Target: MJ0042 family finger-like domain-containing protein, from Variovorax: MALEKMLEVLRERLDVEKARDSQKAVWQAFWNEAQKESGKPIPCPFCFVHTNQVNRIIPLPNEGKVARGRCEVCRNEYRWPDADA
Starting binder, an antibody Fv numbered sequentially along each chain: VH: EVKLDETGGGLVQPGRPMKLSCVASGFTFSDYFMNWVRQSPEKGLEWVAQIEKKKDGGETYYSDSVKGRFTISRDDSKSSVYLQMNNLRAEDMGIYYCTSDKNVPEYWGQGTLVTVSA VL: DVVMTQTPLSLPVSLGDQASISCRSSQSLNGNKSIGILHWYLQKPGQSPKLLIYKISNRASGVPDRFSGSGSGTDFTLKISRVEAEDLGVYFCSQMYGHLITFGGGTKLEIK

Computed backbone of the complex, before any changes:
Amino acid sequence: MALEKMLEVLRERLDVEKARDSQKAVWQAFWNEAQKESGKPIPCPFCFVHTNQVNRIIPLPNEGKVARGRCEVCRNEYRWPDADA
Amino acid sequence: EVKLDETGGGLVQPGRPMKLSCVASGFTFSDYFMNWVRQSPEKGLEWVAQIEKKKDGGETYYSDSVKGRFTISRDDSKSSVYLQMNNLRAEDMGIYYCTSDKNVPEYWGQGTLVTVSA
Amino acid sequence: DVVMTQTPLSLPVSLGDQASISCRSSQSLNGNKSIGILHWYLQKPGQSPKLLIYKISNRASGVPDRFSGSGSGTDFTLKISRVEAEDLGVYFCSQMYGHLITFGGGTKLEIK
């Protein structure tokens, strides 16, 4: 599913940014909250690691079958497959 | 080679308008945010305006000091960004740079001088 | 409003010295911390600013490895391990918070 691919990309980014295990756990909790409530932010992993802030990833229009999101603060773009698009 | 070329600066009286242009080459213009940034001895570097990629909505943003007076626009077919400046004030004086910004303002032009004087 | 404070304002050095420039960002006045992402620029005399370090610690293309950026939260540092003549000029930090871009007042790196 597209959400599973998005989670995979964002968790990989936590690893690339050298997040501690405790940071990953807290980030995951915010991700889980965002799945429960549509108003909760999907947290940017870069900002979470480097600024300790929960900054929202904003959806962008797809490019073909590639879904896109951009952090509203650092403007990092995250891309994941969206085969159902 | 990336190139940004600002034009349109000069001497203008307070309260009058001026339009700046910036022509870009050496990169895919439509993939970039474009900004205007100005520099003066008194205030240093000051961000003025930003315009989003058209494919992502083309939203515009302004610093509080210019909001309502300045308008940023782009023409991707001409690889150009513009700054319409209305009701110019002395505090608007400075060198105006356009910058291309994929996820950070990376490329800057040489600037065009705006002088506001009675 | 976000204010970027650079120290020192002027940094006299001899060629070959190590140099360190600090940048501090202010917090939101409404009780919320708003921490953007820091970049560094170098403006040589008579030139426009050029990107040096982006997103805290990443060197822009063509920037020598004697330049390094570090920091977190509101406190950031640019280090030059061995100053060369081509490094002289004014260094600006810049904070990007979405579409909001703020610049520091600059640090002039100059010969003693």
């Amino acid at each position: 599913m597209a959400l599973e691919k998005m989670l995979e990309v964002l968790r990989e980014r936590l690893d690339v940014e050298k997040a501690r295990d405790s940071q990953k756990a807290v980030w995951q909790a915010f991700w889980n909250e965002a799945q429960k409530e549509s108003g909760k932010p999907i947290p940017c992993p870069f900002c979470f690691v480097h600024t300790n802030q929960v900054n929202r990833i904003i959806p962008l229009p797809n490019e073909g079958k590639v879904a896109r999101g951009r952090c509203e603060v650092c403007r990092n773009e995250y891309r994941w497959p969206d085969a159902d698009a | 080679e990336v190139k940004l070329d600002e034009t349109g600066g000069g001497l203008v009286q307070p309260g009058r308008p001026m339009k700046l242009s910036c022509v870009a080459s050496g990169f895919t213009f439509s993939d970039y945010f474009m900004n205007w940034v100005r520099q003066s001895p008194e205030k240093g570097l000051e961000w003025v305006a930003q315009i989003e990629k058209k494919k992502d909505g083309g939203e515009t943003y302004y610093s509080d000091s210019v909001k309502g007076r300045f308008t940023i626009s782009r023409d991707d077919s001409k690889s150009s960004v513009y700054l319409q400046m209305n009701n110019l004030r002395a505090e608007d004086m400075g060198i105006y740079y356009c910058t291309s910004d994929k996820n950070v303002p990376e490329y800057w032009g040489q600037g065009t001088l705006v002088t506001v004087s009675a | 409003d976000v204010v970027m404070t650079q120290t020192p304002l002027s940094l006299p050095v001899s060629l070959g010295d190590q140099a360190s420039i600090s940048c501090r960002s202010s917090q939101s006045l409404n009780g919320n911390k708003s921490i953007g992402i820091l970049h560094w620029y170098l403006q040589k005399p008579g030139q426009s600013p050029k990107l040096l370090i982006y997103k805290i610690s990443n060197r822009a293309s063509g920037v020598p490895d004697r330049f390094s950026g570090s920091g977190s939260g509101t406190d950031f540092t640019l280090k030059i391990s061995r100053v060369e003549a081509e490094d002289l000029g004014v260094y600006f930090c810049s904070q990007m918070y979405g579409h909001l871009i703020t610049f520091g007042g600059g640090t002039k790196l100059e010969i003693k």
Every structure and every effect on binding described here is computed, and none has been tested at the bench.

## Variant 1: Glu52Asp in VH

The swap is Glu52Asp in CDR-H2 of VH. Glu52 forms a salt bridge with the target's Arg70.

Once Glu52Asp is introduced, the interaction between this binder and the target is predicted to strengthen, and the variant becomes the incumbent. Asp52 keeps the salt bridge with Arg70, while Met96 of VL no longer rests against Arg75. Aspartate carries the same charge on a shorter side chain, which may suit this spot, but the contacts alone do not explain the gain.

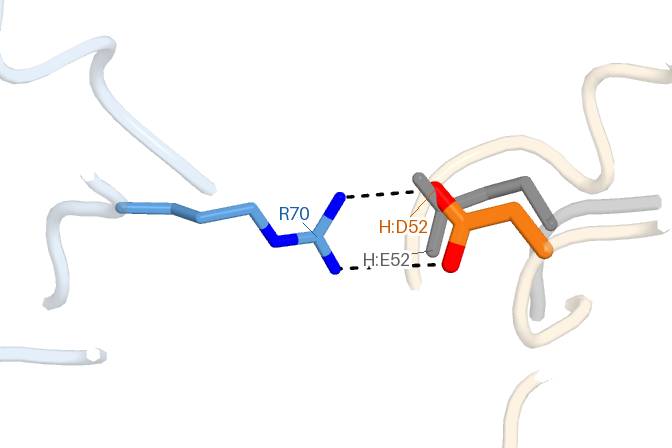
Close-up of Glu52Asp in VH beside the target's Arg70, with the old side chain in gray, the new one in orange and the target in blue. Only one of the repeated predictions is pictured each time, with dashes for its possible hydrogen bonds; a bond that most other predictions lack is treated as absent in the text.

## Variant 2: Asp52Asn in VH with Gly98Pro in VL

Two swaps arrive together. Asp52 of VH holds the salt bridge with Arg70. Gly98, in CDR-L3 of VL, makes a hydrogen bond between its own backbone and that of the target's Val73.

With Asp52Asn and Gly98Pro in place, modelled binding falls a long way, and the incumbent stays. The model cannot place this variant reliably, so there are no new contacts to read. Asparagine has no charge to pair with Arg70, which probably hurts, but the share owed to proline is unknown.

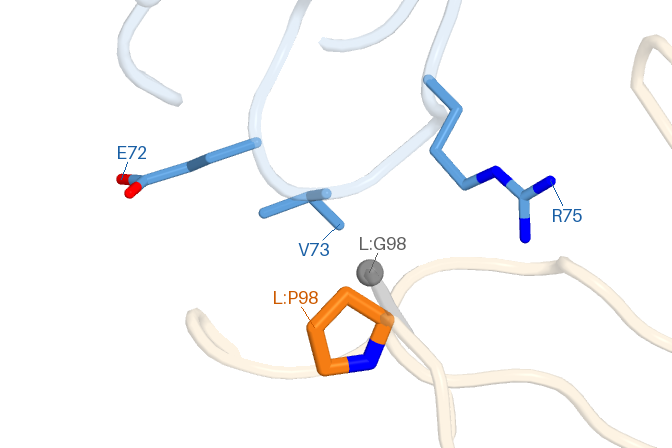
Close-up of Gly98Pro in VL, with the target's Glu72, Val73 and Arg75.

## Variant 3: Asp56Glu and Asp101Ala in VH

Both swaps are in VH. Asp56, in CDR-H2, lies against the target's Leu60 and forms salt bridges with Arg68 and Arg70. Asp101, in CDR-H3, forms one with Arg75.

If you make Asp56Glu and Asp101Ala in this binder, binding to the target is expected to go down sharply, so the incumbent is kept. Again the model settles on no dependable arrangement. Alanine cannot replace the charge that Asp101 offers Arg75, a likely part of the loss. Glutamate keeps its charge but is longer, and its effect cannot be separated here.

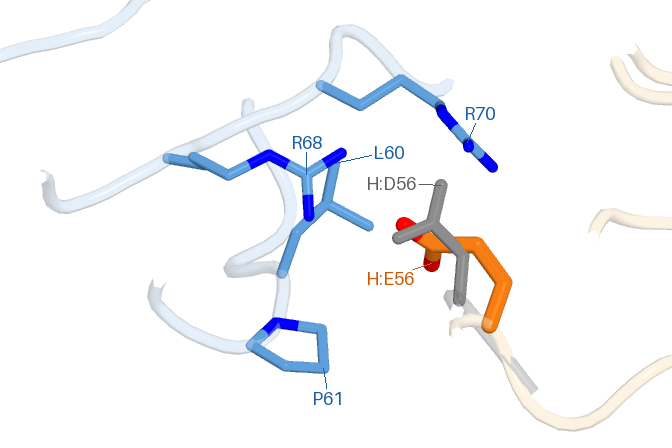
Close-up of Asp56Glu in VH, with the variant laid onto the earlier design's pose and the target's Leu60, Pro61, Arg68 and Arg70 drawn.

## Variant 4: Met96Trp in VL

This single swap is in CDR-L3 of VL, where Met96 makes only light contact with the target's Val73 and Arg75.

Once Met96Trp is introduced, the interaction between this binder and the target weakens in the prediction, and the incumbent stands. Trp96 finds no lasting contact, and the whole binder shifts. Tyr97 of VL now rests against Cys74, but in VH Lys55 loses its salt bridge with Glu63 and Asn103 loses its backbone hydrogen bond to Arg75. Tryptophan's bulk may be too much for this position.

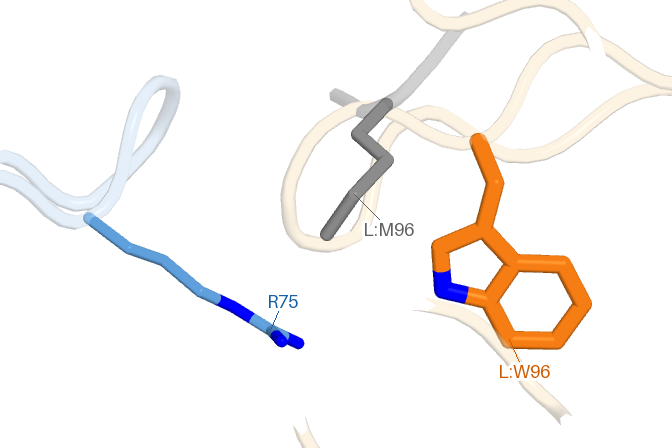
Close-up of Met96Trp in VL, with the target's Arg75.

## Variant 5: Ile35Leu and Ile37Val in VL

Both swaps are in CDR-L1 of VL. Ile35 sits against the target's Thr51 and Gln53, and Ile37 against Cys74.

With Ile35Leu and Ile37Val in place, computed binding falls, and the incumbent is unchanged. Val37 still makes good contact, now with Phe46 as well as Cys74, and Met96 rests against Arg75. Leu35, however, only grazes Thr51, Gln53 and Val73. Leucine is as greasy as isoleucine but differently branched, so a poorer fit at 35 is a reasonable guess, though the pair was not split.

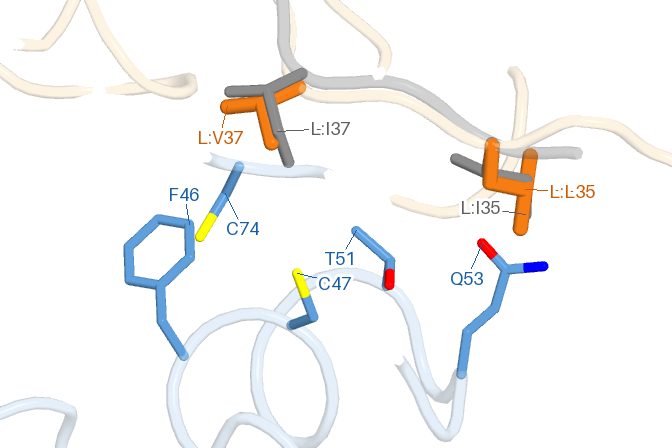
Close-up of Ile35Leu and Ile37Val in VL, with the target's Phe46, Cys47, Thr51, Gln53 and Cys74.

## Variant 6: Ser34Lys and Ile56Met in VL

Ser34, in CDR-L1 of VL, has no lasting contact with the target. Ile56, in CDR-L2, lightly touches His50.

If you make Ser34Lys and Ile56Met in this binder, binding to the target is predicted to go up, and this variant takes over as the incumbent. Lys34 still makes no lasting contact. Met56 touches His50 and now Thr51 too, both lightly. Methionine's longer, more flexible side chain may help it reach, but the gain belongs to the pair.

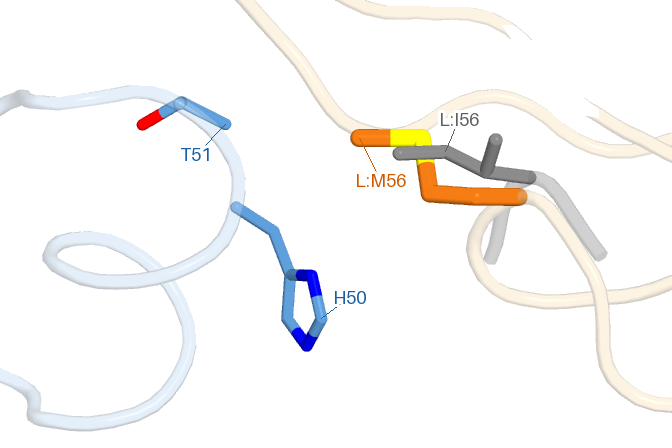
Close-up of Ile56Met in VL, with the target's His50 and Thr51.

## Variant 7: Ile37Glu and Met96Phe in VL

Ile37 of VL rests against the target's Phe46 and Cys74. Met96 still makes light contact with Val73 and Arg75.

Once Ile37Glu and Met96Phe are introduced, the interaction between this binder and the target weakens severely in the model, and the incumbent holds its place. No trustworthy placement emerges. Glutamate puts a negative charge where a greasy side chain had met Phe46, a probable cause of trouble, although phenylalanine at 96 may contribute.

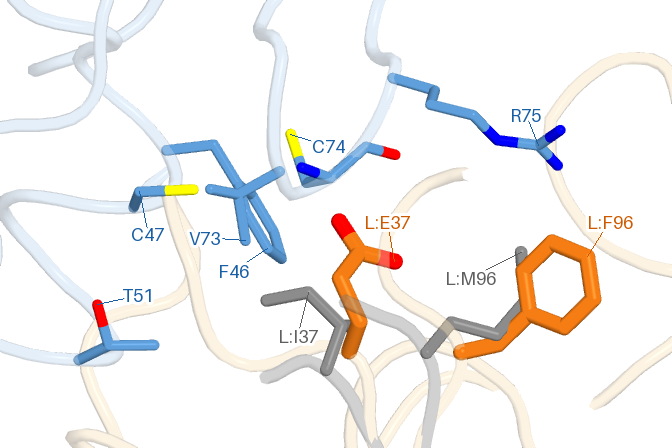
Close-up of Ile37Glu and Met96Phe in VL, with the variant laid onto the earlier design's pose and the target's Phe46, Cys47, Thr51, Val73, Cys74 and Arg75 drawn.

## Variant 8: Asn103Gln in VH

Asn103, in CDR-H3 of VH, makes a hydrogen bond to the target's Arg75 through its backbone and another to Asn76.

With Asn103Gln in place, predicted binding stays about level, and the incumbent is retained. Gln103 keeps the backbone bond to Arg75 but loses the one to Asn76. A backbone contact depends less on which side chain is present, which may be why the swap is tolerated.

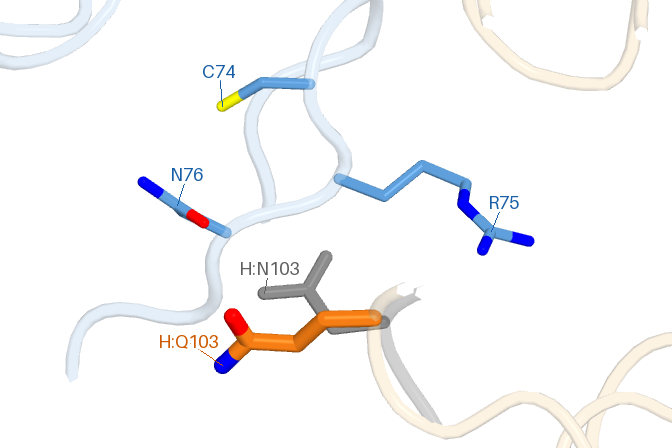
Close-up of Asn103Gln in VH, with the target's Cys74, Arg75 and Asn76.

## Variant 9: Val104Ile in VH with Gly98Ser in VL

Val104, in CDR-H3 of VH, lightly touches the target's Arg75. Gly98 of VL holds its backbone-to-backbone hydrogen bond with Val73.

If you make Val104Ile and Gly98Ser in this binder, binding to the target is expected to go down, so the incumbent remains. Yet Ile104 touches Arg75 much as valine did, and Ser98 keeps the bond with Val73 while its side chain adds one to the backbone of Glu72. The contacts do not explain the loss.

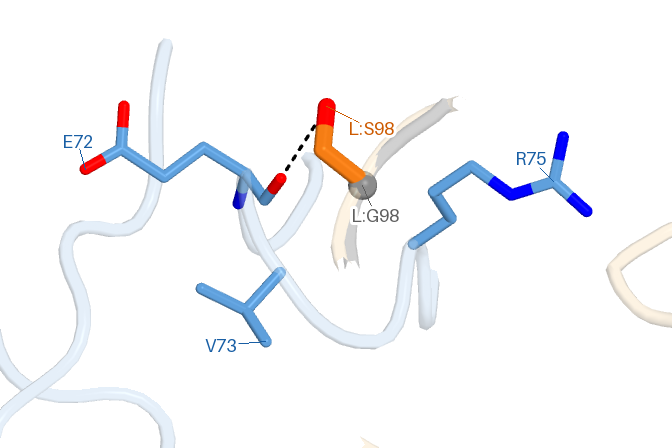
Close-up of Gly98Ser in VL, with the target's Glu72, Val73 and Arg75.

## Variant 10: Lys55Met in VH

Lys55, in CDR-H2 of VH, forms a salt bridge with the target's Glu63 but also sits near Arg68, which carries the same charge.

Once Lys55Met is introduced, the interaction between this binder and the target persists nearly unaltered in the prediction, and the incumbent stays. Met55 lies against Glu63 instead of pairing with it. Losing the attraction to Glu63 and the repulsion from Arg68 together may roughly cancel out.

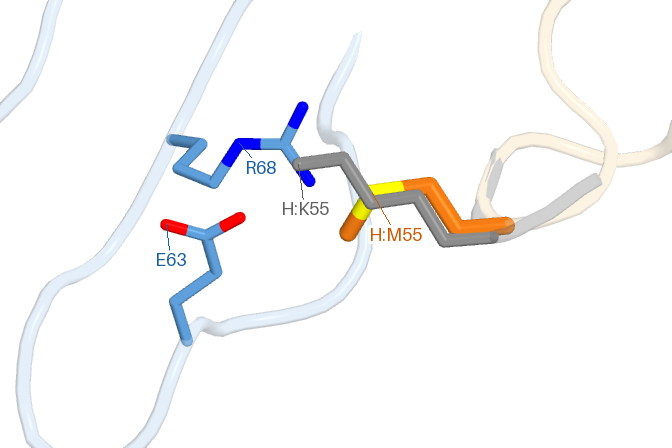
Close-up of Lys55Met in VH, with the target's Glu63 and Arg68.

## Variant 11: Asp52Asn in VH with Ile35Phe in VL

Asp52 of VH forms the salt bridge with the target's Arg70. Ile35 of VL rests against Thr51 and Gln53.

With Asp52Asn and Ile35Phe in place, modelled binding falls a long way, and the incumbent is kept. The model again gives no placement worth trusting. The missing charge opposite Arg70 is a plausible cause, as it was when Asp52Asn came with Gly98Pro. Asparagine has been tried only in company, though, and the larger phenylalanine may also do harm.

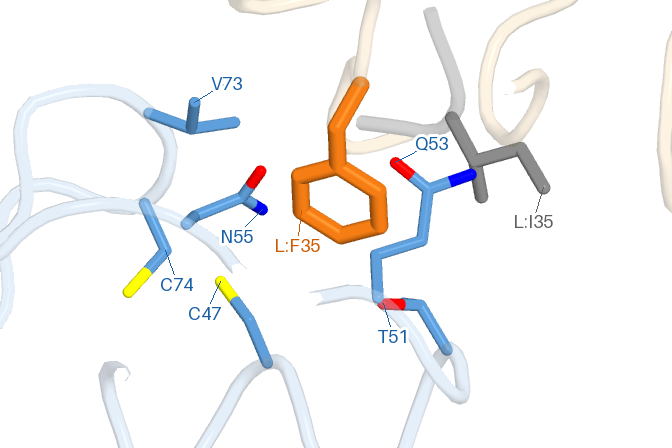
Close-up of Ile35Phe in VL, with the target's Cys47, Thr51, Gln53, Asn55, Val73 and Cys74.

## Variant 12: Phe33Glu in VH

Phe33, in CDR-H1 of VH, lies against two target arginines, Arg70 and Arg75.

If you make Phe33Glu in this binder, binding to the target is predicted to go down, and the incumbent stands. Glu33 does form salt bridges with both arginines. In VL, Lys55 gains a hydrogen bond to the backbone of Cys74, Met96 rests against Cys74, and the backbone of Gly98 bonds to Arg75. Asn103 of VH loses its backbone bond to Arg75. The broad aromatic surface of phenylalanine may be worth more here than extra charge.

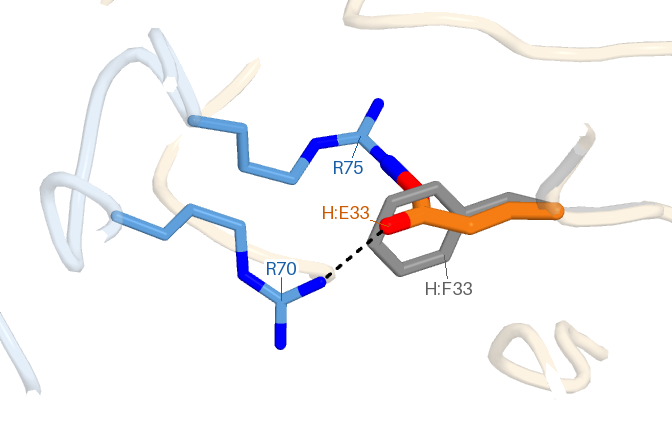
Close-up of Phe33Glu in VH, with the target's Arg70 and Arg75.

## Variant 13: Leu29Phe and Met96Ser in VL

Leu29, in CDR-L1 of VL, has no lasting contact with the target. Met96 touches Val73 and Arg75 lightly.

Once Leu29Phe and Met96Ser are introduced, the interaction between this binder and the target strengthens in the model, and this variant becomes the incumbent. Phe29 still touches nothing steadily, and Ser96 only grazes Val73. Elsewhere, Asn103 of VH now rests against Arg75, and the side chain of Lys55 in VL bonds to the backbone of Cys74. A small residue at 96 may leave its neighbors more room, but the two swaps share the credit.

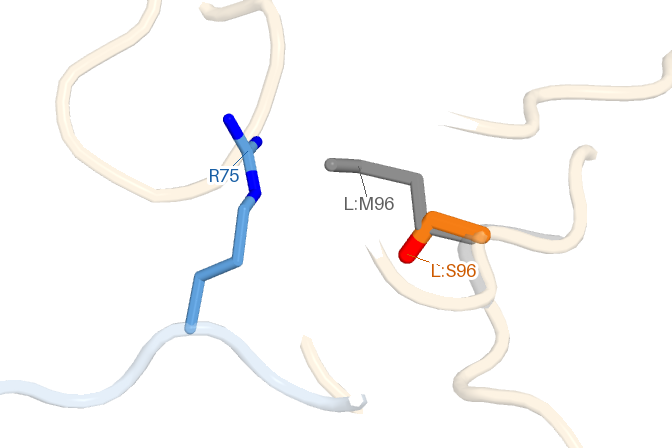
Close-up of Met96Ser in VL, with the target's Arg75.

## Variant 14: Ile37Asn and Ser96Ile in VL

Ile37 of VL sits against the target's Phe46 and Cys74. Ser96 makes slight contact with Val73.

With Ile37Asn and Ser96Ile in place, computed binding falls a long way, and the incumbent is unchanged. Neither new side chain finds a lasting contact, and the binder shifts. Ile35 moves against Phe46, while in VH Lys53 loses its salt bridge with Glu77 and Lys55 loses its own with Glu63. Polar asparagine is probably a poor match for Phe46, though isoleucine at 96 may share the blame.

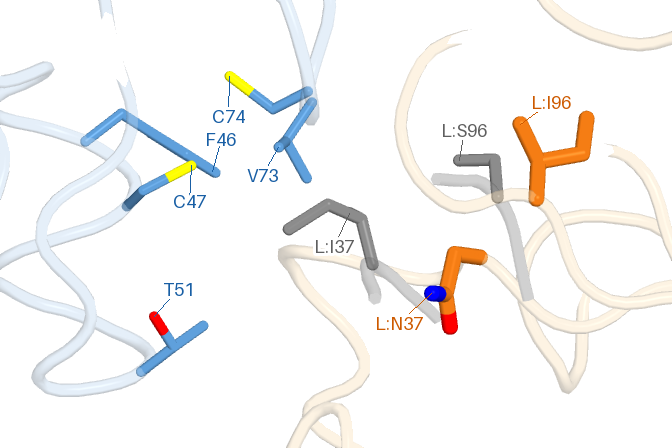
Close-up of Ile37Asn and Ser96Ile in VL, with the target's Phe46, Cys47, Thr51, Val73 and Cys74.

## Variant 15: Gln50Trp and Lys53Asn in VH

Both positions are in CDR-H2 of VH. Gln50 lightly touches the target's Arg75. Lys53 forms a salt bridge with Glu77 but sits near the like-charged Arg68 and Arg70.

If you make Gln50Trp and Lys53Asn in this binder, binding to the target is expected to go down, so the incumbent remains. Trp50 settles against Arg75, where Phe33 no longer does, and Asn53 touches nothing steadily. The salt bridge from Asp52 to Arg70 also goes, while the backbone of Gly98 in VL gains a bond to Arg75. Bulky tryptophan may be crowding out Phe33.

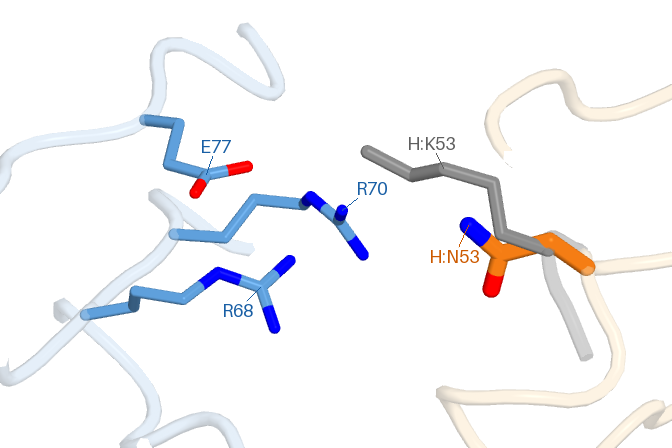
Close-up of Lys53Asn in VH, with the target's Arg68, Arg70 and Glu77.

## Variant 16: Tyr97Leu and Gly98Ser in VL

Tyr97, in CDR-L3 of VL, rests against the target's Val73, and Gly98 bonds to the same residue, backbone to backbone.

Once Tyr97Leu and Gly98Ser are introduced, the interaction between this binder and the target weakens in the prediction, and the incumbent stays. Leu97 still rests against Val73. Ser98 keeps its bond there and adds others to Glu72 and Arg75. However, Lys55 of VL loses its bond to the backbone of Cys74 and comes near the like-charged Arg13, while Asp56 of VH comes near Glu77, also like-charged. These new repulsions may outweigh the added bonds.

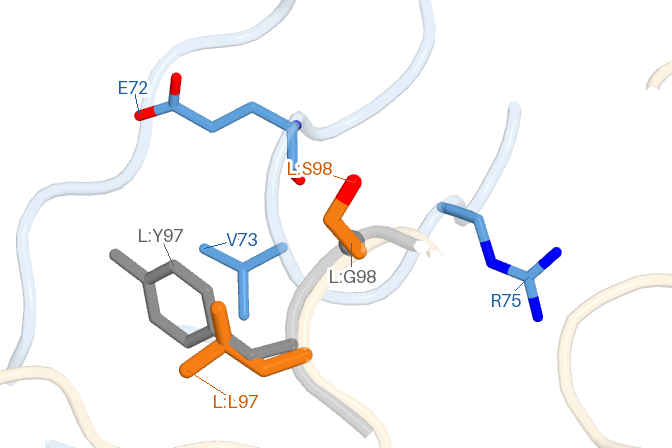
Close-up of Tyr97Leu and Gly98Ser in VL, with the target's Glu72, Val73 and Arg75.

## Variant 17: Met56Ile and Leu100Ile in VL

Met56 of VL lightly touches the target's His50 and Thr51. Leu100, in CDR-L3, has no lasting contact.

With Met56Ile and Leu100Ile in place, predicted binding falls, and the incumbent is kept. Ile56 touches only His50, and Ile100 still reaches nothing. Asn103 of VH gains a hydrogen bond to Asn76, but Lys55 of VL loses its bond to the backbone of Cys74. The shorter reach of isoleucine at 56 may matter, though Leu100Ile is not ruled out.

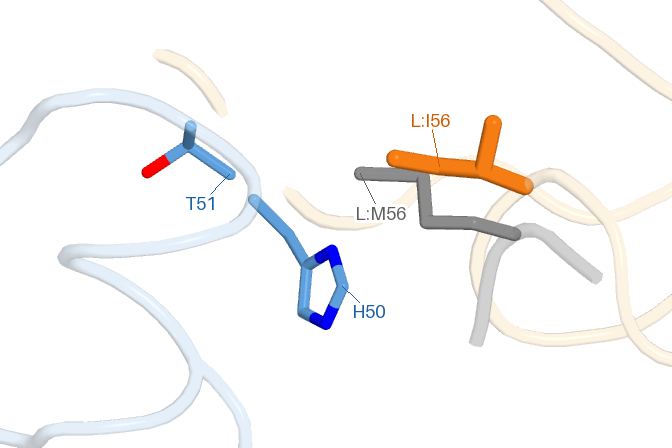
Close-up of Met56Ile in VL, with the target's His50 and Thr51.

## The best design

The overall best is the variant that introduced Leu29Phe and Met96Ser. It also carries Glu52Asp in VH and Ser34Lys and Ile56Met in VL. Its predicted binding is far better than the starting design's, with moderate confidence in the modelled interface.

Final binder: VH: EVKLDETGGGLVQPGRPMKLSCVASGFTFSDYFMNWVRQSPEKGLEWVAQIDKKKDGGETYYSDSVKGRFTISRDDSKSSVYLQMNNLRAEDMGIYYCTSDKNVPEYWGQGTLVTVSA VL: DVVMTQTPLSLPVSLGDQASISCRSSQSFNGNKKIGILHWYLQKPGQSPKLLIYKMSNRASGVPDRFSGSGSGTDFTLKISRVEAEDLGVYFCSQSYGHLITFGGGTKLEIK

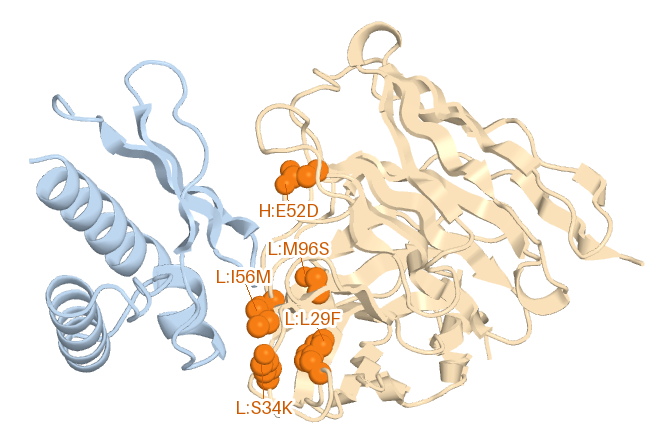
The whole final complex, with the target in pale blue, the binder in pale orange and the side chains that differ from the start as orange spheres.

## What this target wants from a binder

The predictions favor acidic side chains in VH facing the target's arginines. Asp52 pairs with Arg70, Asp56 with Arg68 and Arg70, and Asp101 with Arg75. At 52, aspartate is favored over glutamate, and both variants with neutral asparagine fare far worse, each alongside another swap. Positions 56 and 101 were changed only together, so their separate worth is unsettled.

More charge is not always better. At VH 33, the predictions favor phenylalanine against Arg70 and Arg75, even over a glutamate that pairs with both. VH 55 accepts lysine or methionine, and VH 103 accepts asparagine or glutamine. Lys53 is worth keeping for its link to Glu77, though its replacement was tested only beside Gln50Trp.

In VL, position 37 calls for a greasy side chain against Phe46 and Cys74. Glutamate and asparagine there both appear in variants that fare far worse. Isoleucine is the safer choice at 35, since leucine and phenylalanine both appear in losing pairs. Methionine looks preferable to isoleucine at 56, but that too rests on paired swaps.

At VL 96, small serine is in the best design, and tryptophan alone is unfavorable. Keep Gly98: serine loses in two different pairings, even with added hydrogen bonds, and proline appears in a much weaker variant. Tyr97 is best left alone until it is tested separately. Phe29 and Lys34 came in with favorable swaps but touch nothing steadily, so their value remains open.